Scientist: This site on a THUMP domain-containing protein from Candidatus Bathyarchaeota archaeon mixes hydrophobic and small polar side chains with several arginines. How does a minibinder cover a surface that is both greasy and charged?

The target sequence is: MKGYNLLATAERRRLGRACSQLWLNLREVGDANPSVSRTRYRGLLRAKTSLDPEEAVNLLRSHMASSPSKYDLLFRVLPVLSWVPSDLDLIAEEAEKQSARMSRGETYRVTVEKRGTGLRSRELVEAVAGRIDNPVKLVEPDWVVLVEVVGNWTGVSVVKPLATLNIQKEAYALRLKGE

The starting binder is: MTSNDSPVRLRIDDDGNIVSLEADDGSKVEIEEVFITTRGDESYLYVDAEKEDGSFSSARAELTPKQAARVRERLSR

Predicted complex (target, then binder):
């Protein structure tokens, strides 16, 4: 998992073609040599980009808005700032380290997605929240702590709420505004 | 395996036939899917491969228009 700084979810019946879409889209937004592959978990893709992963998601968002058909096999794209072993203490320690990105008084929410693990979401949320001094706010937080468990490895990312590209939701919202 | 992320390298001939598909770490690969993908006037032969440790990788080769026409004809049979 080291060096993979993006995750994406995609149409399960077309994973090779979904990888190709993300690969081409990353090239079109300025990464001359990305790497994209499926994981062993159906519908989950991983990518290596030389772009900053949060900037990559922003560039892909703008690109999707102008060329939505280039994303028709992709559902979500999100940054991964760090990978740690899937262990409560190590996940919480990494989240604490990244919480330095937040200013005093800024709020956050923890989100957990799990694949191939016995770790419980409630324990993950509690372990992370126990290490972060900032206040928790479930609705419209200033930050999100993304906890993405992928078997024996967990992606931990303290990012802004819009750091995740939700292709269907955002494409639908763009259609409503353009009408 | 700490180097399981090594790329897979694809070579093609002048007609777009696959000449070799090799992992840089020397592991064996199995082809899972082969297709053409096109963006603007660029075409690629795209190969999705499974390595012997069960991990996946992809490789691609840019196709000239002549190679792309040949490959499309073969894949349409």
């Amino acid at each position: 998992m080291k060096g993979y700084n993006l995750l994406a979810t995609a149409e399960r019946r077309r994973l090779g073609r979904a990888c190709s879409q993300l690969w081409l889209n990353l090239r079109e937004v300025g990464d001359a040599n990305p790497s994209v592959s499926r994981t062993r978990y159906r519908g989950l893709l991983r990518a290596k980009t030389s772009l900053d992963p949060e900037e990559a998601v922003n560039l892909l968002r703008s690109h999707m808005a102008s060329s939505p058909s280039k994303y028709d096999l992709l559902f979500r794209v999100l940054p991964v700032l760090s990978w740690v072993p899937s262990d409560l203490d190590l996940i919480a320690e990494e989240a604490e380290k990244q919480s330095a990105r937040m200013s005093r008084g800024e709020t956050y929410r923890v989100t957990v997605e799990k694949r191939g693990t016995g770790l419980r979401s409630r324990e993950l949320v509690e372990a992370v929240a126990g290490r972060i001094d900032n206040p928790v706010k479930l609705v419209e937080p200033d930050w999100v702590v993304l906890v993405e468990v992928v078997g024996n490895w967990t992606g931990v990312s303290v990012v802004k709420p819009l750091a995740t590209l939700n292709i269907q939701k955002e494409a639908y919202a763009l259609r409503l505004k353009g009408e | 395996m700490t180097s399981n992320d090594s790329p897979v390298r694809l070579r093609i001939d002048d007609d777009g036939n696959i000449v070799s598909l090799e992992a840089d770490d020397g592991s064996k690969v199995e082809i899972e899917e082969v297709f053409i993908t096109t963006r603007g006037d660029e075409s690629y032969l795209y190969v999705d491969a499974e390595k012997e440790d069960g991990s996946f990788s992809s490789a691609r080769a840019e196709l000239t228009p002549k190679q792309a026409a040949r490959v499309r004809e073969r894949l349409s049979r």

Colleague: The starting binder has no reliably predicted position on the target. Every structure and binding effect we discuss is a computational prediction, not a measurement.

Scientist: The first variant changes the binder's Y to F at position 46, on strand 4, and R to Q at position 60, on strand 5. What happens?

Colleague: It is predicted to strengthen binding greatly and becomes the running best. F46 lies against target C19, S20 and W23, while Q60 touches and hydrogen-bonds to W23. Shedding a hydroxyl may ease burial, and shedding a positive charge may reduce repulsion, but their effects cannot be separated.

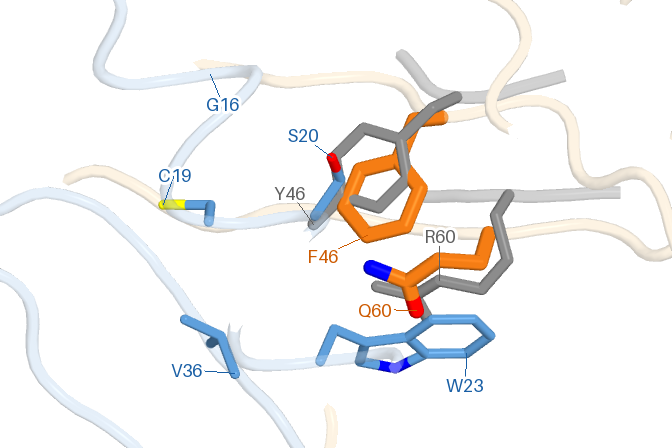
Y to F at position 46 and R to Q at position 60 near target C19, S20 and W23, with old side chains gray, new ones orange and target residues blue. These views use one predicted model apiece and draw its polar contacts as dashes; some don't hold up in repeat predictions, and the text doesn't count them.

Scientist: Next come N to G at position 4, D to A at 5, F to W at 56 and Q to N at 60. N4 has no steady partner, D5's backbone hydrogen-bonds to target K48, and F56 rests on target R38 and T39, with backbone hydrogen bonds to S37 and R46.

Colleague: Together they are predicted to weaken binding sharply. W56 keeps only target R38, and the hydrogen bonds from positions 5, 56 and 60 disappear. The larger ring and shorter amide may fit strand 5 less closely to the target.

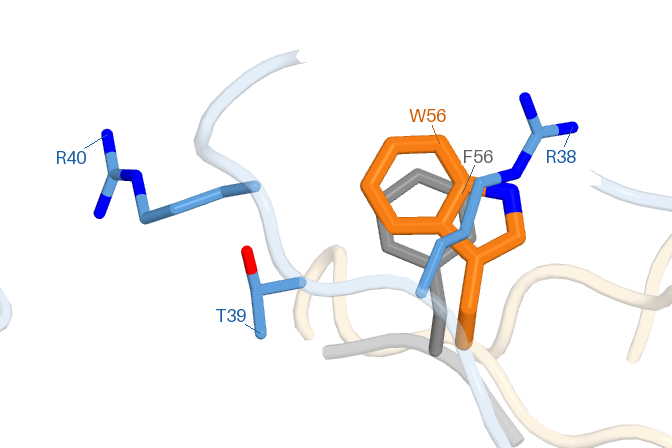
F to W at position 56, beside target R38, T39 and R40.

Scientist: What about N to S at position 4, R to H at 39 and F to Y at 46? On strand 3, R39 forms a salt bridge with target E28 and a hydrogen bond to N25.

Colleague: This variant is predicted to weaken binding greatly, leaving no dependable placement. Histidine is probably too short and too weakly charged to replace arginine, and the restored hydroxyl may be costly to bury.

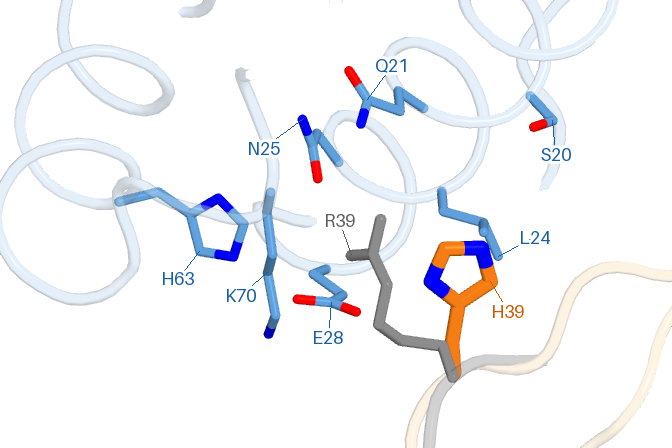
R to H at position 39, overlaid on the running best's pose near target L24, N25 and E28.

Scientist: Suppose we change S to D at position 6, S to A at 27, T to E at 37 and S to F at 58. The first two are loop residues without steady contacts. T37 touches target S20, and S58 hydrogen-bonds to the backbone of target V36.

Colleague: That is predicted to strengthen binding, and all four carry forward. E37 pairs with target R17, and F58 spreads over target G16, C19, S20, V36 and S37. Those small residues plausibly leave room for a ring, though the new salt bridge may share the credit.

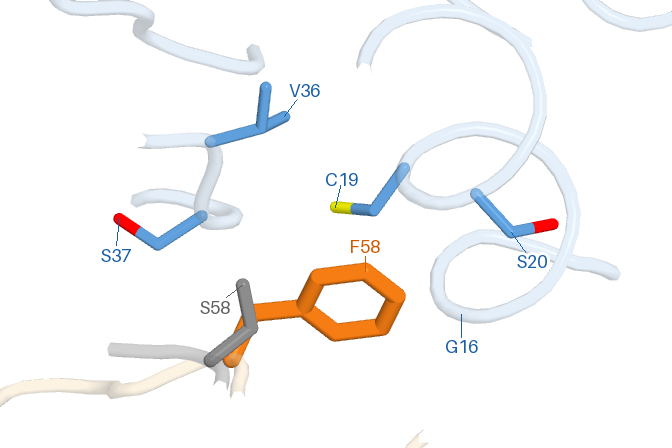
S to F at position 58, among target G16, C19, S20, V36 and S37.

Scientist: And D to N at position 5, R to T at 9 and Y to F at 44? D5 now only grazes the target, and R9 has no steady partner. Y44, on strand 4, lies against target W23 and L24 and hydrogen-bonds to R27.

Colleague: Predicted binding is about unchanged, so the running best stays. F44 touches the same three residues, and binder E33 and E42 gain salt bridges to target R17 and R27, with no evident net benefit.

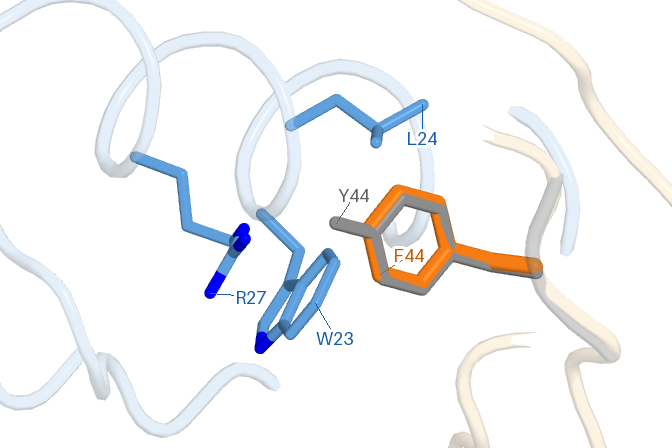
Y to F at position 44, beside target W23, L24 and R27.

Scientist: Now Y to F at position 44 comes with S to E at 55 and S to L at 57, both on strand 5. S55 has no steady contact, and S57 brushes target S37.

Colleague: This combination is predicted to strengthen binding and becomes the running best. E55 forms salt bridges with target R40 and R46, L57 finds no steady partner, and the E33 and E42 bridges appear again. Since the previous variant has F44 and those two bridges without gaining, E55 is the likeliest contributor.

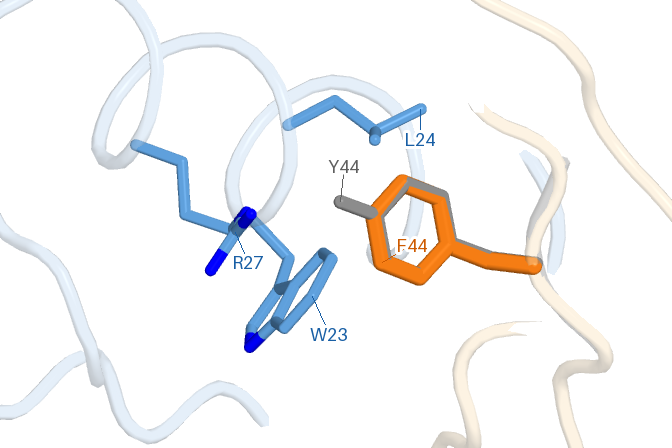
Y to F at position 44, with target W23, L24 and R27.

Scientist: What follows from E to K at positions 33, 37 and 55, plus F to N at 44? Those glutamates pair with target R17, R40 and R46, and F44 covers target W23, L24 and R27.

Colleague: The mutations are predicted to weaken binding severely, and no reliable complex emerges. Lysines facing arginines probably repel, while asparagine offers little hydrophobic surface.

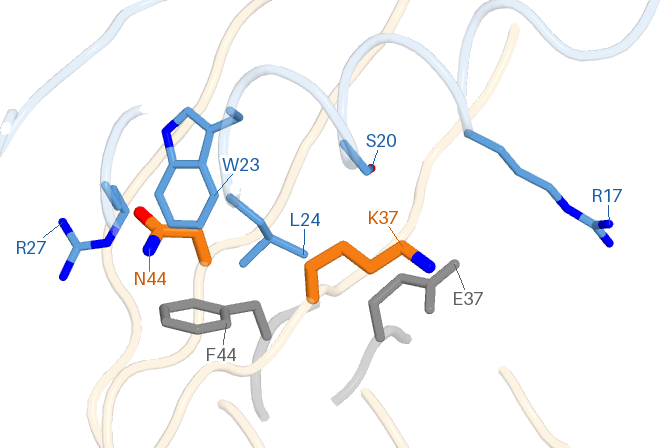
E to K at position 37 and F to N at position 44, near target R17, W23, L24 and R27.

Scientist: Consider F to H at position 35, D to Y at 48 and F to W at 56. On the target, F35 covers G16, R17 and S20, D48 pairs with R38, and F56 now lies along R38, T39 and R40.

Colleague: They are predicted to weaken binding. H35 gains a hydrogen bond to target S20 but leaves G16. Y48 touches target L15, G16 and R38 without a salt bridge, and W56 again keeps only R38. The new contacts apparently cannot repay the lost charge pairing and ring fit.

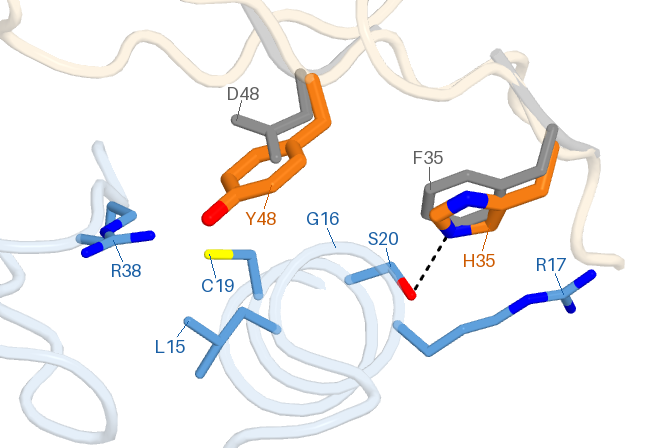
F to H at position 35 and D to Y at position 48, near target G16, R17, S20 and R38.

Scientist: Then E to R at position 32, which skims target R38, along with F to D at 35, D to A at 48 and F to Y at 56?

Colleague: That set is predicted to weaken binding greatly, with no trustworthy pose to inspect. Removing two acids near target R38, adding a positive charge there and losing the ring at 35 could all contribute.

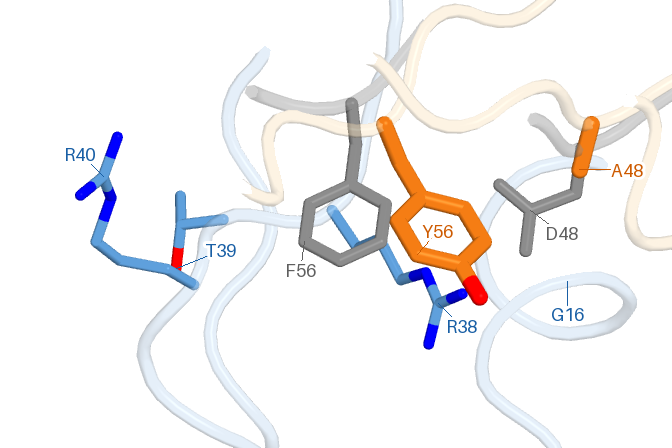
F to Y at position 56 and D to A at position 48, overlaid on the running best's pose near target R38, T39 and R40.

Scientist: How about E to L at position 32, with K to R at 28, a loop position lacking steady contacts?

Colleague: Binding is predicted to stay much the same, and neither is kept. Neither new side chain engages the target, suggesting that E32's glancing contact matters little.

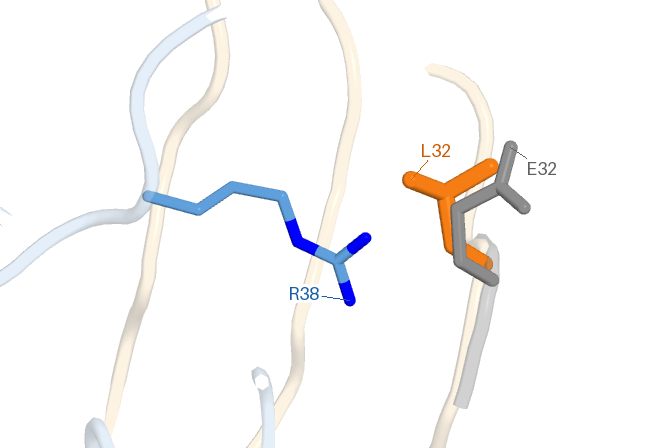
E to L at position 32, near target R38.

Scientist: Take F to Y at positions 35 and 58, E to H at 42 and D to N at 48. Both rings touch target G16 and S20, and the acids pair with target R27 and R38.

Colleague: This is predicted to weaken binding sharply. Both tyrosines hydrogen-bond to target S20, but Y58 leaves target G16, V36 and S37, and both salt bridges vanish. Added hydrogen bonds may bring little when those groups must first give up water.

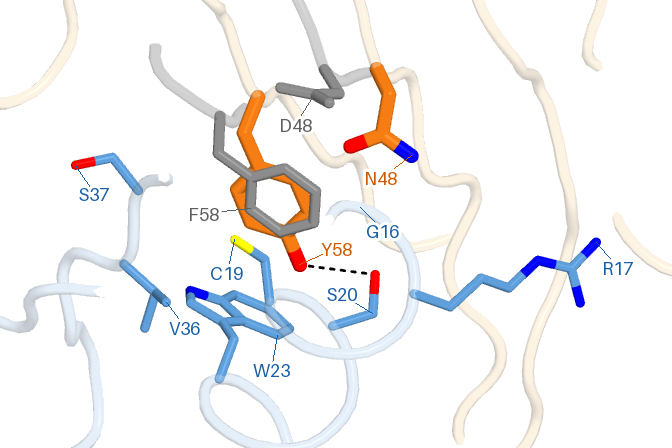
F to Y at position 58 and D to N at position 48, near target G16, C19, S20 and W23.

Scientist: What of F to N at position 44 and Q to L at 60? Both old residues touch target W23.

Colleague: The pair is predicted to weaken binding. L60 still rests on W23, whereas N44 hardly reaches target W23, L24 or R27. Lost hydrophobic coverage at 44 is the likelier cause.

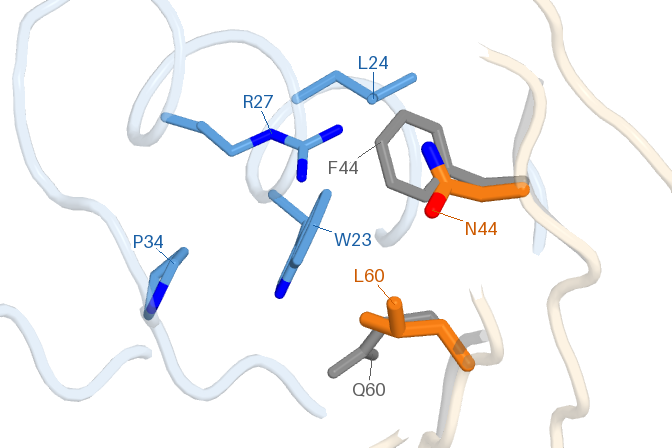
F to N at position 44 and Q to L at position 60, around target W23, L24 and R27.

Scientist: And N to K at position 4 with V to I at 29, on strand 3? Neither has a steady partner.

Colleague: Predicted binding holds about level, and the running best stands. Neither gains a contact. Binder E55 loses its bridge to target R40, as it does in the L32 variant, so that bridge seems dispensable.

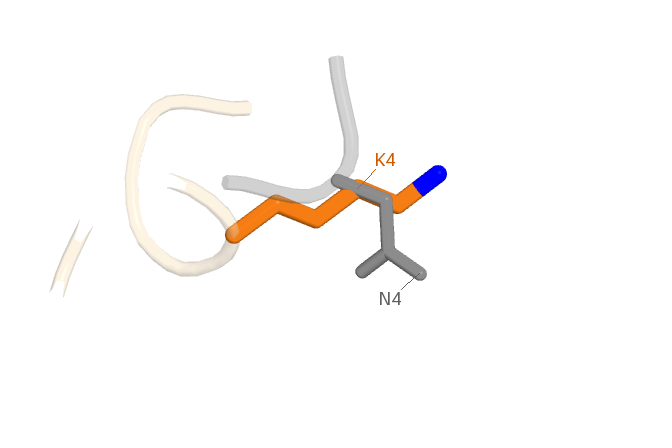
N to K at position 4, with no target residue close enough to draw.

Scientist: Next are E to R at position 37, the partner of target R17, and F to I at 58, which spans the patch around target C19.

Colleague: These are predicted to weaken binding. R37 touches target L24 instead, and I58 retains only C19. The charge reversal removes a salt bridge, and a branched side chain probably cannot match the ring's reach.

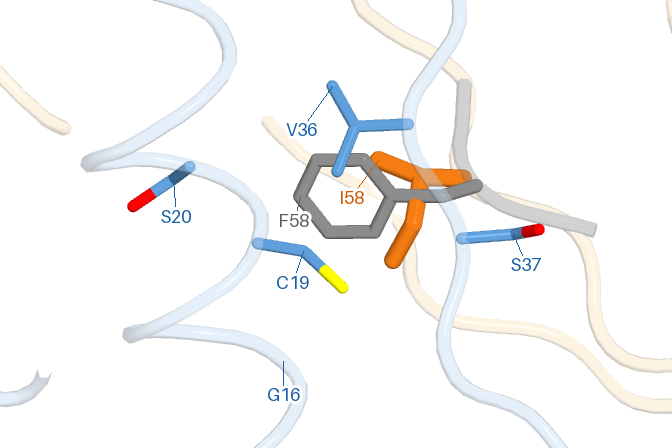
F to I at position 58, among target G16, C19, S20, V36 and S37.

Scientist: Suppose we combine F to H at position 46, D to Y at 48, F to Y at 56 and F to V at 58. F46 currently covers target S20, W23 and L24, and the others sit as before.

Colleague: The variant is predicted to weaken binding greatly. H46 keeps those neighbours and hydrogen-bonds to S20, but Y48 lacks the salt bridge, Y56 holds only target R38, and V58 only target C19. Thinner packing and a more polar ring at 46 are plausible causes.

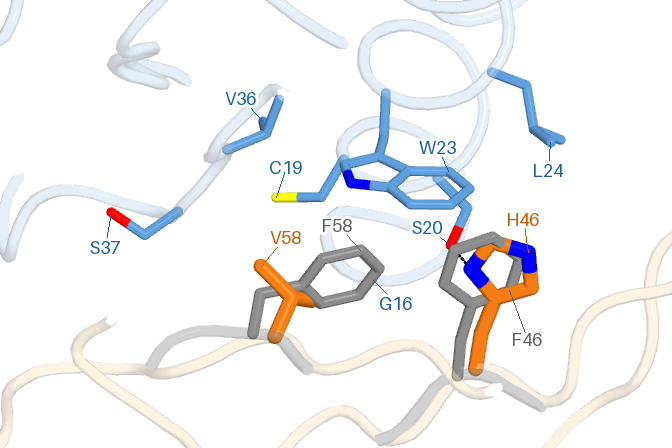
F to V at position 58 and F to H at position 46, near target C19, S20, W23 and L24.

Scientist: What about E to F at position 42, F to Y at 46, D to W at 53 and F to M at 58? E42 pairs with target R27, loop residue D53 grazes target R40, and both rings meet target S20.

Colleague: They are predicted to weaken binding by a wide margin. F42 and W53 find no steady partners, Y46 loses target L24, and M58 keeps only target G16 and C19. Bulk at the edges apparently cannot replace a salt bridge and central packing.

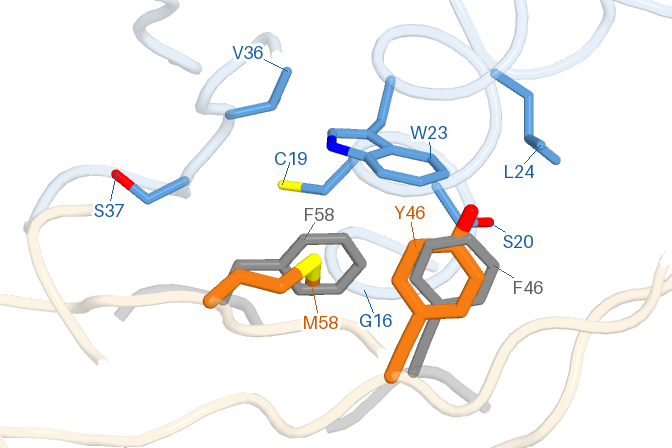
F to M at position 58 and F to Y at position 46, near target G16, C19, W23 and L24.

Scientist: Which design is best overall?

Colleague: The one carrying D6, A27, E37, F44, F46, E55, L57, F58 and Q60. Together, these mutations are predicted to strengthen binding greatly over the start, with a confidently modelled interface.

Its sequence is: MTSNDDPVRLRIDDDGNIVSLEADDGAKVEIEEVFIETRGDESFLFVDAEKEDGEFLFAQAELTPKQAARVRERLSR

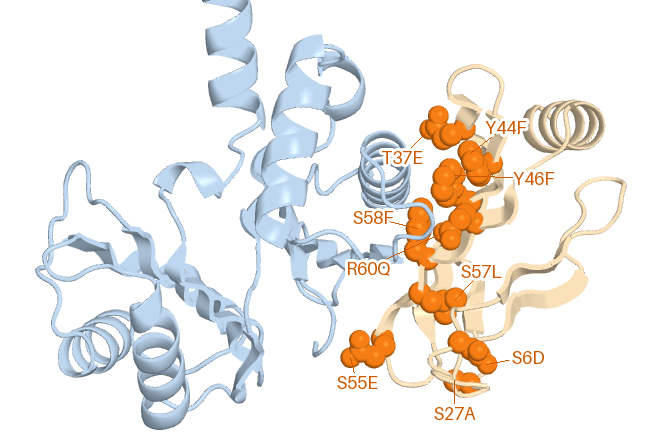
The final complex, with the target pale blue, the binder pale orange and side chains that differ from the start as orange spheres.

Scientist: So what does this target want from a binder?

Colleague: The predictions favor phenylalanines across strands 3 to 5: at 35 and 58 over target G16 and S20, at 44 and 46 against target W23 and L24, and at 56 along target R38 to R40. Binder Q60 adds contact with W23.

Around those rings they favor acids facing the target's arginines: E33 and E37 for R17, E42 for R27, D48 for R38, and E55 for R46 and R40. Binder R39 supplies the opposite charge for target E28.

They disfavor making those acids positive or replacing the rings with smaller, more polar or bulkier side chains, even when a hydrogen bond appears. Because the mutations come in groups, the overall pattern is better supported than any single position: closely fitting hydrophobic rings bordered by complementary charges.